Client: The target is serine O-acetyltransferase from Sphingomonas sp., possibly just one domain of it: MSAWRADLVACGRRPSVGQATVAWFLSPGFALACHYRAAHWAVARGRWGRVLALLIERRMIARFGCHVSAQARIGPGVRFPHPLGIVIGEGGFVGSRATIYQGVTLGRRWVEVADYPRLGDGVTLFCGATLLGAVFVPDGETIGAQRLMLGAAGREAASGARSPRAAAGLPV

The starting design is an antibody Fv: VH: EVKLVESGGGLVQPGGSLSLSCAASGFTFSEYYMTWVRQPPGKALEWLALIKSKELIYTTEYSASVKGRFTISRDNSQSILYLQMNALRAEDSATYYCTRYDVFETKMDYWGQGTTLTVSS VL: DIQMTQSPASLSVSVGETVTITCRATKNVENYLAWYQQKQGRSPQLLVYAADNLADGVPSRFSGSGSGTQFSLRINSLQSEDFGNYYCQHNLDRPWTFGGGTKLEIK

Structure prediction before any mutation:
Amino acid sequence: MSAWRADLVACGRRPSVGQATVAWFLSPGFALACHYRAAHWAVARGRWGRVLALLIERRMIARFGCHVSAQARIGPGVRFPHPLGIVIGEGGFVGSRATIYQGVTLGRRWVEVADYPRLGDGVTLFCGATLLGAVFVPDGETIGAQRLMLGAAGREAASGARSPRAAAGLPV
Amino acid sequence: EVKLVESGGGLVQPGGSLSLSCAASGFTFSEYYMTWVRQPPGKALEWLALIKSKELIYTTEYSASVKGRFTISRDNSQSILYLQMNALRAEDSATYYCTRYDVFETKMDYWGQGTTLTVSS
Amino acid sequence: DIQMTQSPASLSVSVGETVTITCRATKNVENYLAWYQQKQGRSPQLLVYAADNLADGVPSRFSGSGSGTQFSLRINSLQSEDFGNYYCQHNLDRPWTFGGGTKLEIK
């Protein structure tokens, strides 16, 4: 409910309907966030809400070249400075006040394993950062441009995101 | 429906230890951040500690006033929040509240009735 | 750390009056600001979250406003059950901090 107001404030605007209308037209990152918020609201509203969420996701892809899943959990105050080529999968968890640059991917490492990245509050993901699988990013962290982070495969993996198997694997 | 009940308060000597519990019901416990807040008699509220949800692997944060002395933890199978308090001081005398935090709406929406700790001087 | 300065520290007012309590942060907290009511001998109860959203069950005579560093809680047509203590709190970055409180008394 209040998340779009926080998204608007994150763009440097007062949280009003008038300012939201201006930002919808003049701030493409806010418009992307609004598409996600609407889809996320709709997906919880039964069969017709699910259909609406799918249509909003299609519009999101057509308009921005981005696919932020309606089922992703993204905290209030998200910023998309350049809403281009962003993919956030259905299991993605992002805390409050995240900044997500162009070309960022949050997804599974393997098709058959439903592990997704978990990001804390105030995280910044620079352009092209790719996080796949059970990757954890603490509050306030900055993930550099084109950084590849791969989650460990199952419970037996002892190394962090840079395990030998992870370095040799292919992203999905 | 949502219910939080603190217990474990009492009288402790300076330097002593005590563990507080908070029994939670009426919601999916593991999906919420949980916090402890205290209020010394006649004074304002002070946030002490936070433990995050399952999605953020239950990581913890502490205020500077209690870091190193207090430990927040949770038992998600029993829906119980804990606060282990060591090296207690007179200034730790307060009523302690557990609260639920909804990170998506940014609100501490449910509070327990509180349990009182007195550290004798 | 972000400090919250709340004013006034106390007010004596009559039922039916309109009251405004203010809260100032030392840094921009955007809209991450909550208001709580605490009646004597009771635990705090959430009144307002995200600066201007009323919590469930809170009467419409309460309203929150502000963003950034300046915030207000307004109570229109004060009722006898509204007397007690009021606290603001920011929840932007940890540590979360509360204002010093405002005691609202019947005159």
């Amino acid at each position: 409910m209040s998340a779009w107001r926080a998204d608007l404030v994150a763009c440097g605007r007062r949280p009003s309907v008038g300012q939201a209308t201006v930002a919808w037209f003049l701030s493409p990152g806010f418009a992307l966030a609004c598409h996600y918020r609407a889809a996320h609201w709709a997906v919880a509203r039964g069969r017709w809400g699910r259909v609406l969420a799918l249509l909003i996701e299609r519009r999101m892809i057509a308009r921005f070249g981005c696919h932020v899943s309606a089922q992703a959990r993204i905290g209030p105050g998200v910023r998309f400075p350049h809403p281009l080529g962003i993919v956030i999968g259905e299991g993605g968890f992002v805390g409050s006040r995240a900044t997500i640059y162009q070309g960022v991917t949050l997804g599974r490492r393997w098709v058959e394993v439903a592990d997704y990245p978990r990001l804390g509050d105030g995280v910044t993901l620079f352009c092209g950062a790719t996080l796949l699988g059970a990757v954890f990013v603490p509050d306030g962290e900055t993930i550099g441009a084109q950084r590849l982070m791969l989650g460990a495969a199952g419970r037996e993996a002892a190394s962090g995101a840079r395990s030998p198997r992870a370095a040799a694997g292919l992203p999905v | 429906e949502v219910k939080l009940v603190e217990s474990g308060g009492g009288l402790v000597q300076p330097g002593g230890s005590l563990s507080l519990s908070c029994a939670a019901s009426g919601f999916t416990f593991s999906e919420y951040y949980m916090t402890w807040v205290r209020q010394p008699p006649g004074k304002a509220l002070e946030w002490l500690a936070l433990i995050k949800s399952k999605e953020l692997i239950y990581t913890t944060e502490y205020s500077a006033s209690v870091k190193g002395r207090f430990t927040i933890s949770r038992d998600n199978s029993q829906s119980i929040l804990y606060l282990q308090m060591n090296a207690l001081r007179a200034e730790d005398s307060a009523t302690y509240y557990c609260t639920r935090y909804d990170v998506f709406e940014t609100k501490m929406d449910y509070w327990g009735q509180g349990t009182t700790l007195t550290v004798s001087s | 750390d972000i400090q919250m300065t709340q004013s006034p520290a106390s007010l004596s007012v009559s039922v039916g009056e309109t009251v405004t309590i203010t809260c100032r942060a030392t840094k921009n907290v955007e809209n991450y600001l909550a208001w709580y009511q605490q009646k004597q001998g009771r635990s705090p109860q959430l009144l307002v979250y995200a600066a201007d959203n009323l919590a469930d069950g809170v009467p419409s005579r309460f309203s929150g406003s502000g963003s950034g560093t300046q915030f207000s809680l307004r109570i229109n047509s004060l009722q006898s059950e509204d007397f007690g203590n009021y606290y603001c709190q920011h929840n932007l970055d940890r540590p979360w901090t509360f204002g010093g409180g405002t005691k609202l008394e019947i005159k």

Where does it sit?

Consultant: Mostly on target loops, around Arg73 to Pro76, Phe93, Arg97, Arg118 to Asp121, Phe136 and Asp139, with a helical edge at Arg5 and Val9. Antibody residues carry a VH or VL label, and all others are the target's. Numbering is sequential along each chain. Every structure and binding effect we discuss is a computational prediction, not a measurement.

Client: Take VH V103P together with VL Y32F. Does the pair enhance affinity, reduce it or leave it alone?

Consultant: It is predicted to enhance it. VL Tyr32, in CDR-L1, hydrogen-bonds to the backbone of Pro76 and rests against Arg97. Phenylalanine gives up that bond but packs against Pro76, Ser96 and Arg97. In CDR-H3, VH Pro103 only grazes Pro76, much like the valine. Closer ring packing or a stiffer loop could be helping, but neither change can be credited alone. Both are kept.

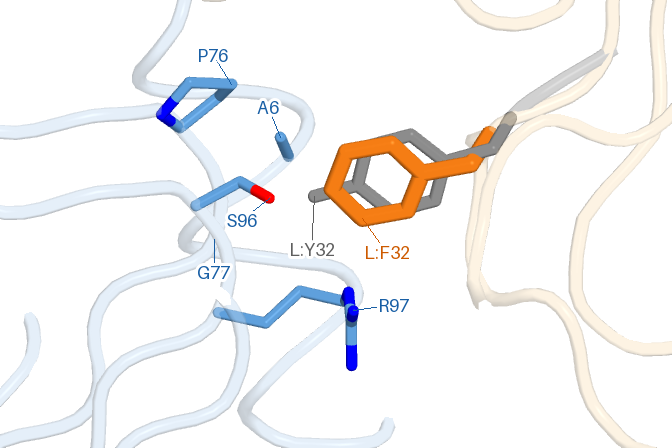
VL Y32F beside Pro76, Ser96 and Arg97, with the old side chain gray, the new one orange and target residues blue. Here and below, any dashes link polar atoms that lie close in one sampled model; the discussion ignores those that don't recur across predictions.

Client: If we swap in VH L56A, does the antibody hold on any differently?

Consultant: Yes, it is predicted to lose much of its hold. VH Leu56, in CDR-H2, lies against Phe93, Arg118 and Phe136. The alanine variant has no reliable modelled position on the target, so its contacts can't be read. A methyl group is probably too small to fill the space by those rings. Leucine stays.

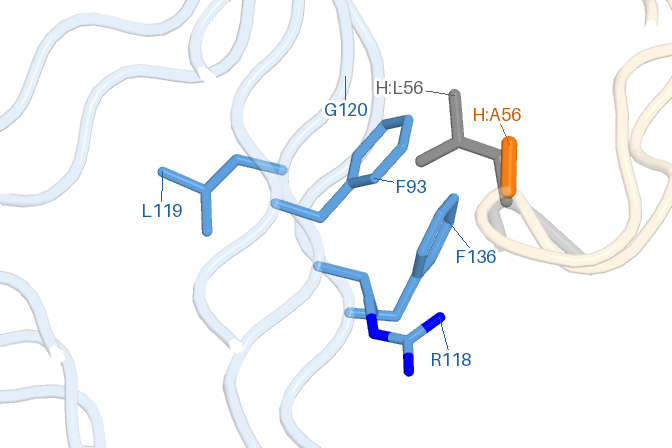
VH L56A laid onto the earlier design's pose, near Phe93, Arg118 and Phe136.

Client: Say we engineer in VH F104W. Gain, loss or no real change?

Consultant: A large predicted loss. VH Phe104, in CDR-H3, covers Arg73, Ile74, Gly75 and Phe93, and tryptophan touches the same residues. Elsewhere, though, VH Leu56 loses Arg118 and VL Phe32 loses Pro76. The bulkier ring may nudge the antibody out of its seat, so phenylalanine remains.

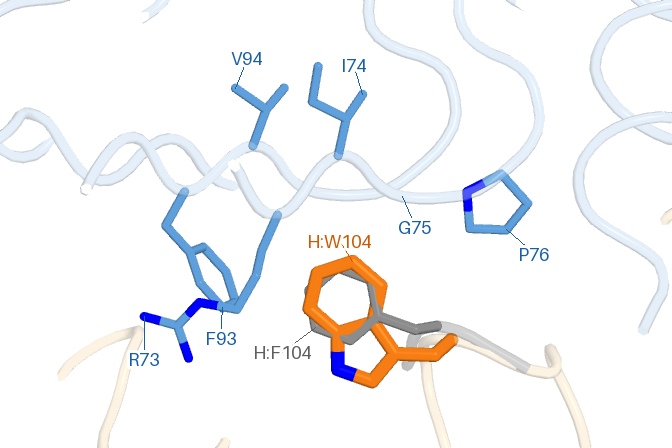
VH F104W by Arg73, Ile74, Gly75 and Phe93.

Client: True or false: the VL N53D variant binds about as well as the best design so far?

Consultant: False; it is predicted to bind better. VL Asn53, in CDR-L2, only brushes Met1 and Ser2. Aspartate hydrogen-bonds to Ser2 and forms a salt bridge with Arg5, which already pairs with VL Asp52. Adding negative charge near an arginine, with hardly any change in shape, plausibly explains the gain. This change is carried forward.

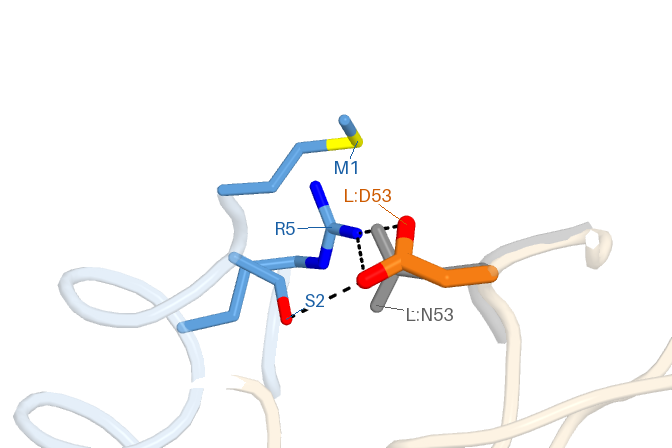
VL N53D near Met1, Ser2 and Arg5.

Client: Is the VL A50K variant a stronger or weaker binder than the best design so far?

Consultant: Much weaker, by prediction. VL Ala50, also in CDR-L2, just reaches Ser2, and lysine makes only glancing contact with Ser2 and Ala3. That doesn't explain so large a drop. A long, positive side chain may be unwelcome near the target's amino terminus and Arg5. We keep alanine.

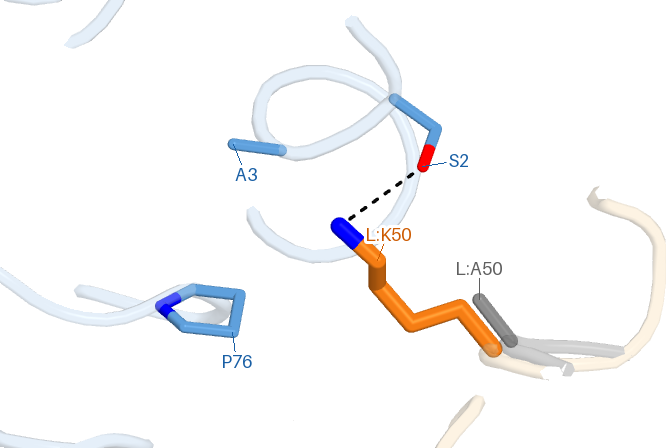
VL A50K near Ser2, Ala3 and Pro76.

Client: Does VH I57V reduce affinity?

Consultant: No, predicted affinity stays about where it is. VH Ile57, in CDR-H2, leans on Phe136, and valine does too, so isoleucine's extra carbon seems to add little. With no gain, the change isn't adopted.

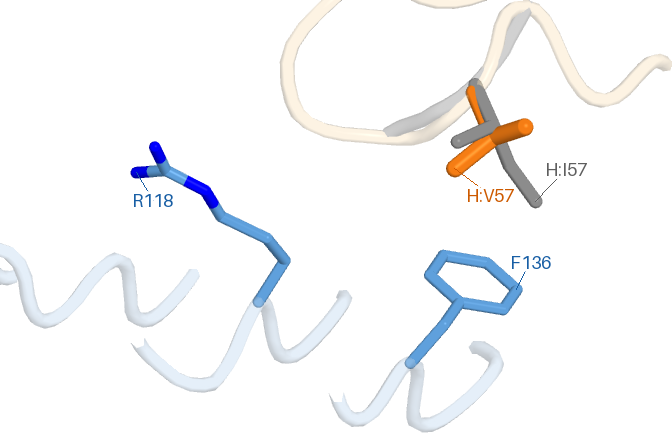
VH I57V beside Phe136 and Arg118.

Client: How would you categorise VL F32T?

Consultant: As strongly affinity-reducing in the prediction. VL Phe32 spans Pro76, Ser96 and Arg97, whereas threonine keeps no consistent contact with the target. A flat ring can lie against both a proline and an arginine, and a short polar side chain apparently can't reach them. The ring stays.

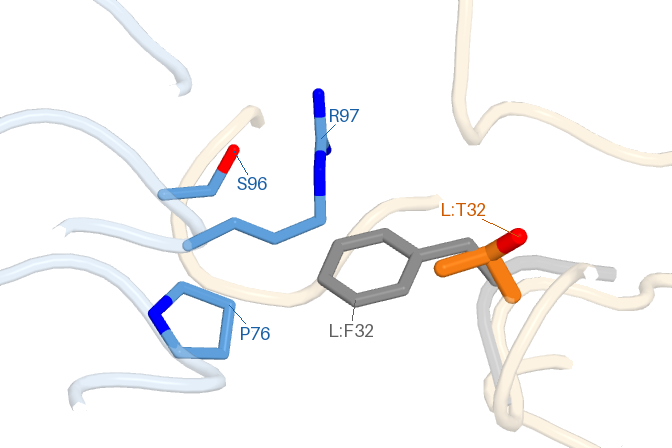
VL F32T facing Pro76, Ser96 and Arg97.

Client: With VH F104Y and VL D52R swapped in together, does the grip differ?

Consultant: Yes, it is expected to be far weaker, and the modelled complex is too uncertain to show new contacts. Tyrosine adds a hydroxyl where VH Phe104 fits against Arg73 to Gly75 and Phe93. Arginine replaces VL Asp52, a salt-bridge partner of Arg5, with a like charge. Either could be responsible, and neither is kept.

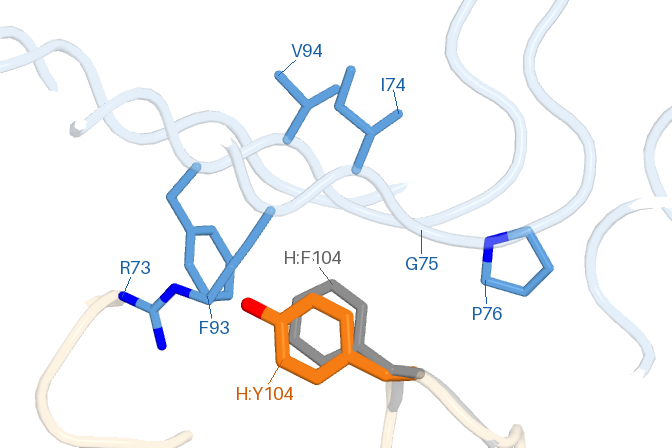
VH F104Y laid onto the earlier design's pose, by Arg73, Ile74, Gly75 and Phe93.

Client: Suppose we build in VH L56Y. Do we gain or lose?

Consultant: We lose heavily, the predictions say. VH Leu56 here touches Phe93, Arg118, Gly120 and Phe136. Tyrosine hydrogen-bonds to the backbone of Gly95 and Leu119 and packs on Leu119, Gly120 and Phe136, but leaves Phe93 and Arg118. The new bonds apparently don't make up for the altered fit. Taken with alanine, this suggests a space suited to a medium-sized hydrophobic side chain. Leucine is retained.

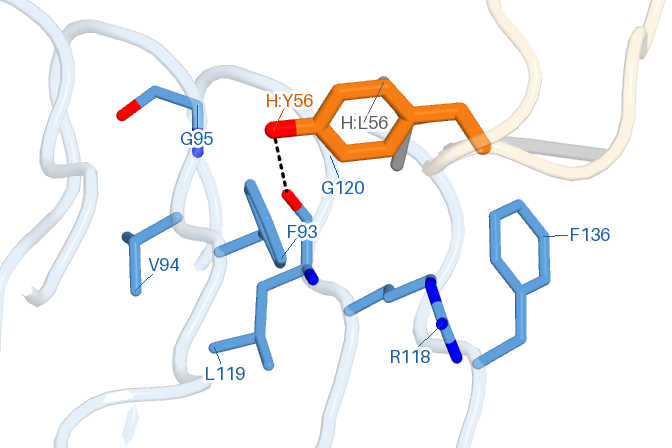
VH L56Y among Phe93, Gly95, Arg118, Leu119, Gly120 and Phe136.

Client: Here is a claim: the VL L92F variant and the best design so far bind about equally.

Consultant: False; the variant has better predicted binding. In CDR-L3, both leucine and phenylalanine pack on Arg97 and hydrogen-bond to it through the backbone. The new contacts come from VL Glu30, which now reaches Ala10 and forms a salt bridge with Arg79. The ring may suit the arginine's flat end better, or shift neighbouring CDR-L1 toward the target. It joins the design.

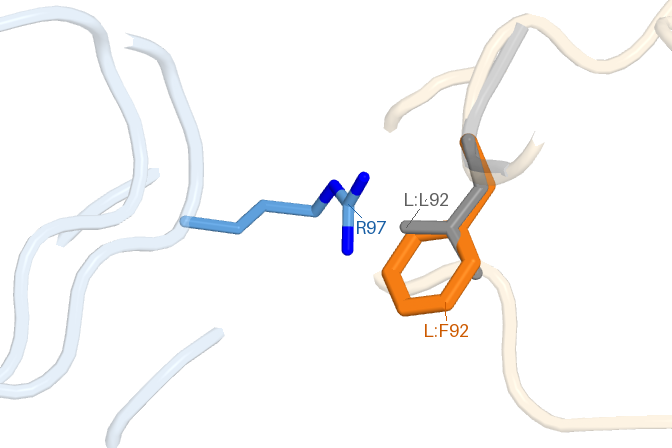
VL L92F beside Arg97.

Client: Is a variant with both VL D53N and VL D93N stronger or weaker?

Consultant: Neither; it is predicted to be about on par. VL Asp53 bridges to Arg5, and VL Asp93, in CDR-L3, to Arg97. The asparagines give up those salt bridges and barely reach the target. The contacts don't explain why this costs so little, given the earlier gain from VL N53D, so neither bridge should be called essential. Both aspartates stay.

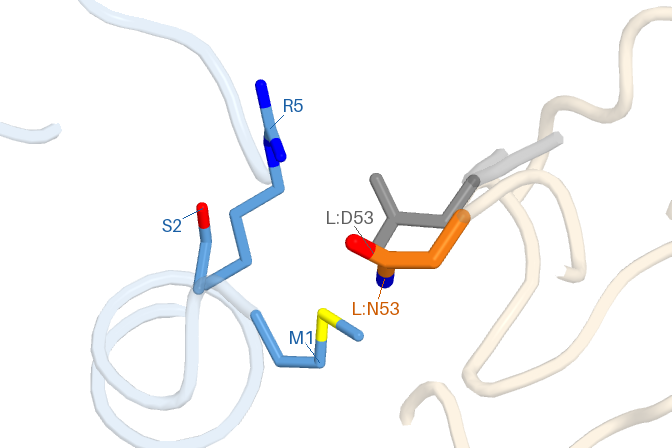
VL D53N near Met1, Ser2 and Arg5.

Client: Does VH I57T lower affinity?

Consultant: No, it leaves computed affinity much the same. Threonine rests on Phe136 as isoleucine does, and VH Glu55 picks up contact with Arg118. A polar group seems tolerable here but brings no advantage, so we keep isoleucine.

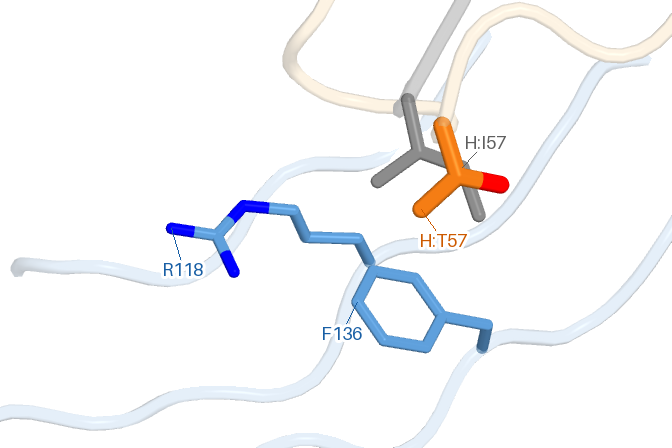
VH I57T next to Phe136 and Arg118.

Client: And which category fits VH I57G?

Consultant: Affinity-neutral, as predicted. Glycine scarcely touches Phe136, and VH Thr59 loses its contact there too, while VH Glu55 again reaches Arg118. Since valine, threonine and glycine all do about as well as isoleucine, this side chain probably contributes little. The design is unchanged.

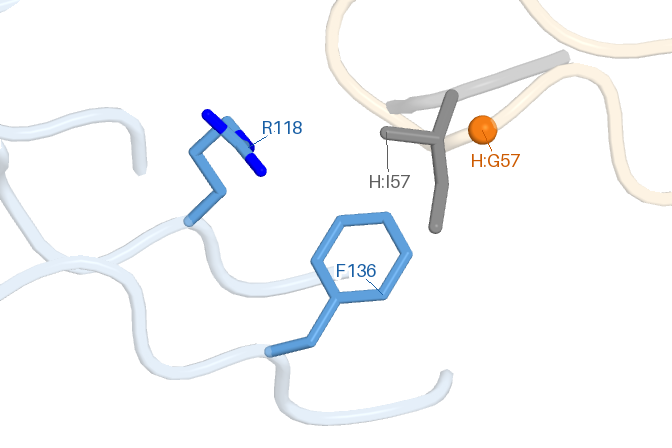
VH I57G near Phe136 and Arg118.

Client: If we swap in VL F32L and VL D53W, does it hold on differently?

Consultant: Yes, its predicted hold is far worse, with no dependable placement on the target. Leucine removes the ring that lies on Pro76, Ser96 and Arg97, and tryptophan puts a bulky, uncharged group in place of Arg5's aspartate partner. The result fits a need for a ring at VL position 32, but the effects can't be separated. Both changes are dropped.

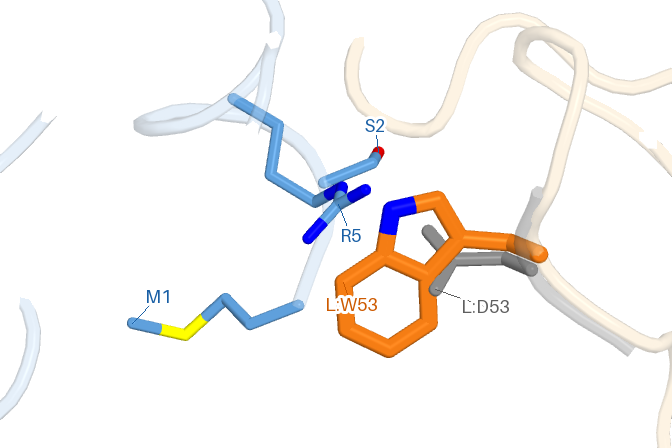
VL D53W by Met1, Ser2 and Arg5.

Client: Which design comes out best overall?

Consultant: The one with VH V103P and VL Y32F, N53D and L92F. It is predicted to bind far better than the start, and its interface is modelled with confidence.

Its sequence is: VH: EVKLVESGGGLVQPGGSLSLSCAASGFTFSEYYMTWVRQPPGKALEWLALIKSKELIYTTEYSASVKGRFTISRDNSQSILYLQMNALRAEDSATYYCTRYDPFETKMDYWGQGTTLTVSS VL: DIQMTQSPASLSVSVGETVTITCRATKNVENFLAWYQQKQGRSPQLLVYAADDLADGVPSRFSGSGSGTQFSLRINSLQSEDFGNYYCQHNFDRPWTFGGGTKLEIK

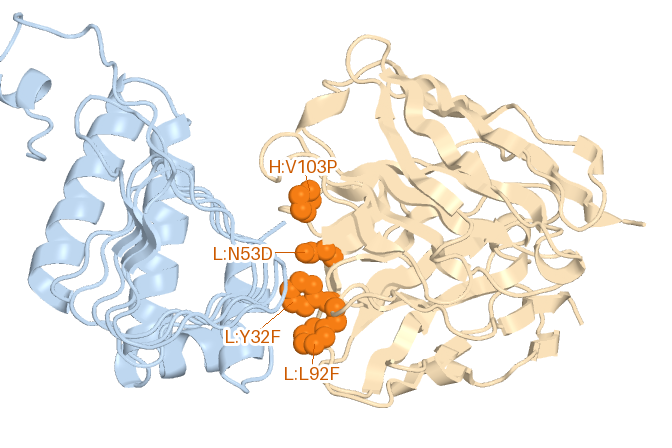
The whole final complex, target pale blue and binder pale orange, with side chains that differ from the start as orange spheres.

Client: So what does this target want from a binder?

Consultant: The predictions favor closely fitted hydrophobic side chains: leucine at VH 56 against Phe93 and Phe136, phenylalanine at VH 104 over Ile74 and Gly75, and phenylalanine at VL 32 across Pro76, Ser96 and Arg97. They also favor phenylalanine at VL 92, beside Arg97. Proline at VH 103 is compatible, though its own contribution is unknown, and VH 57 is forgiving.

Around these, complementary charges pair up. VL Asp52 and Asp53 meet Arg5, VL Glu30 meets Arg79, VL Asp93 meets Arg97, and VH Glu55 meets Arg73. VH Lys52 pairs with Asp139, and VL Arg94 with Asp121 and Asp139. Most of these are never varied alone, and VL Asp53 and Asp93 can be neutralised together at little predicted cost.

The predictions argue against alanine or tyrosine at VH 56, tryptophan at VH 104, threonine at VL 32 and lysine at VL 50. At the hydrophobic positions, they favor the right size and shape over extra bulk or added hydrogen bonds.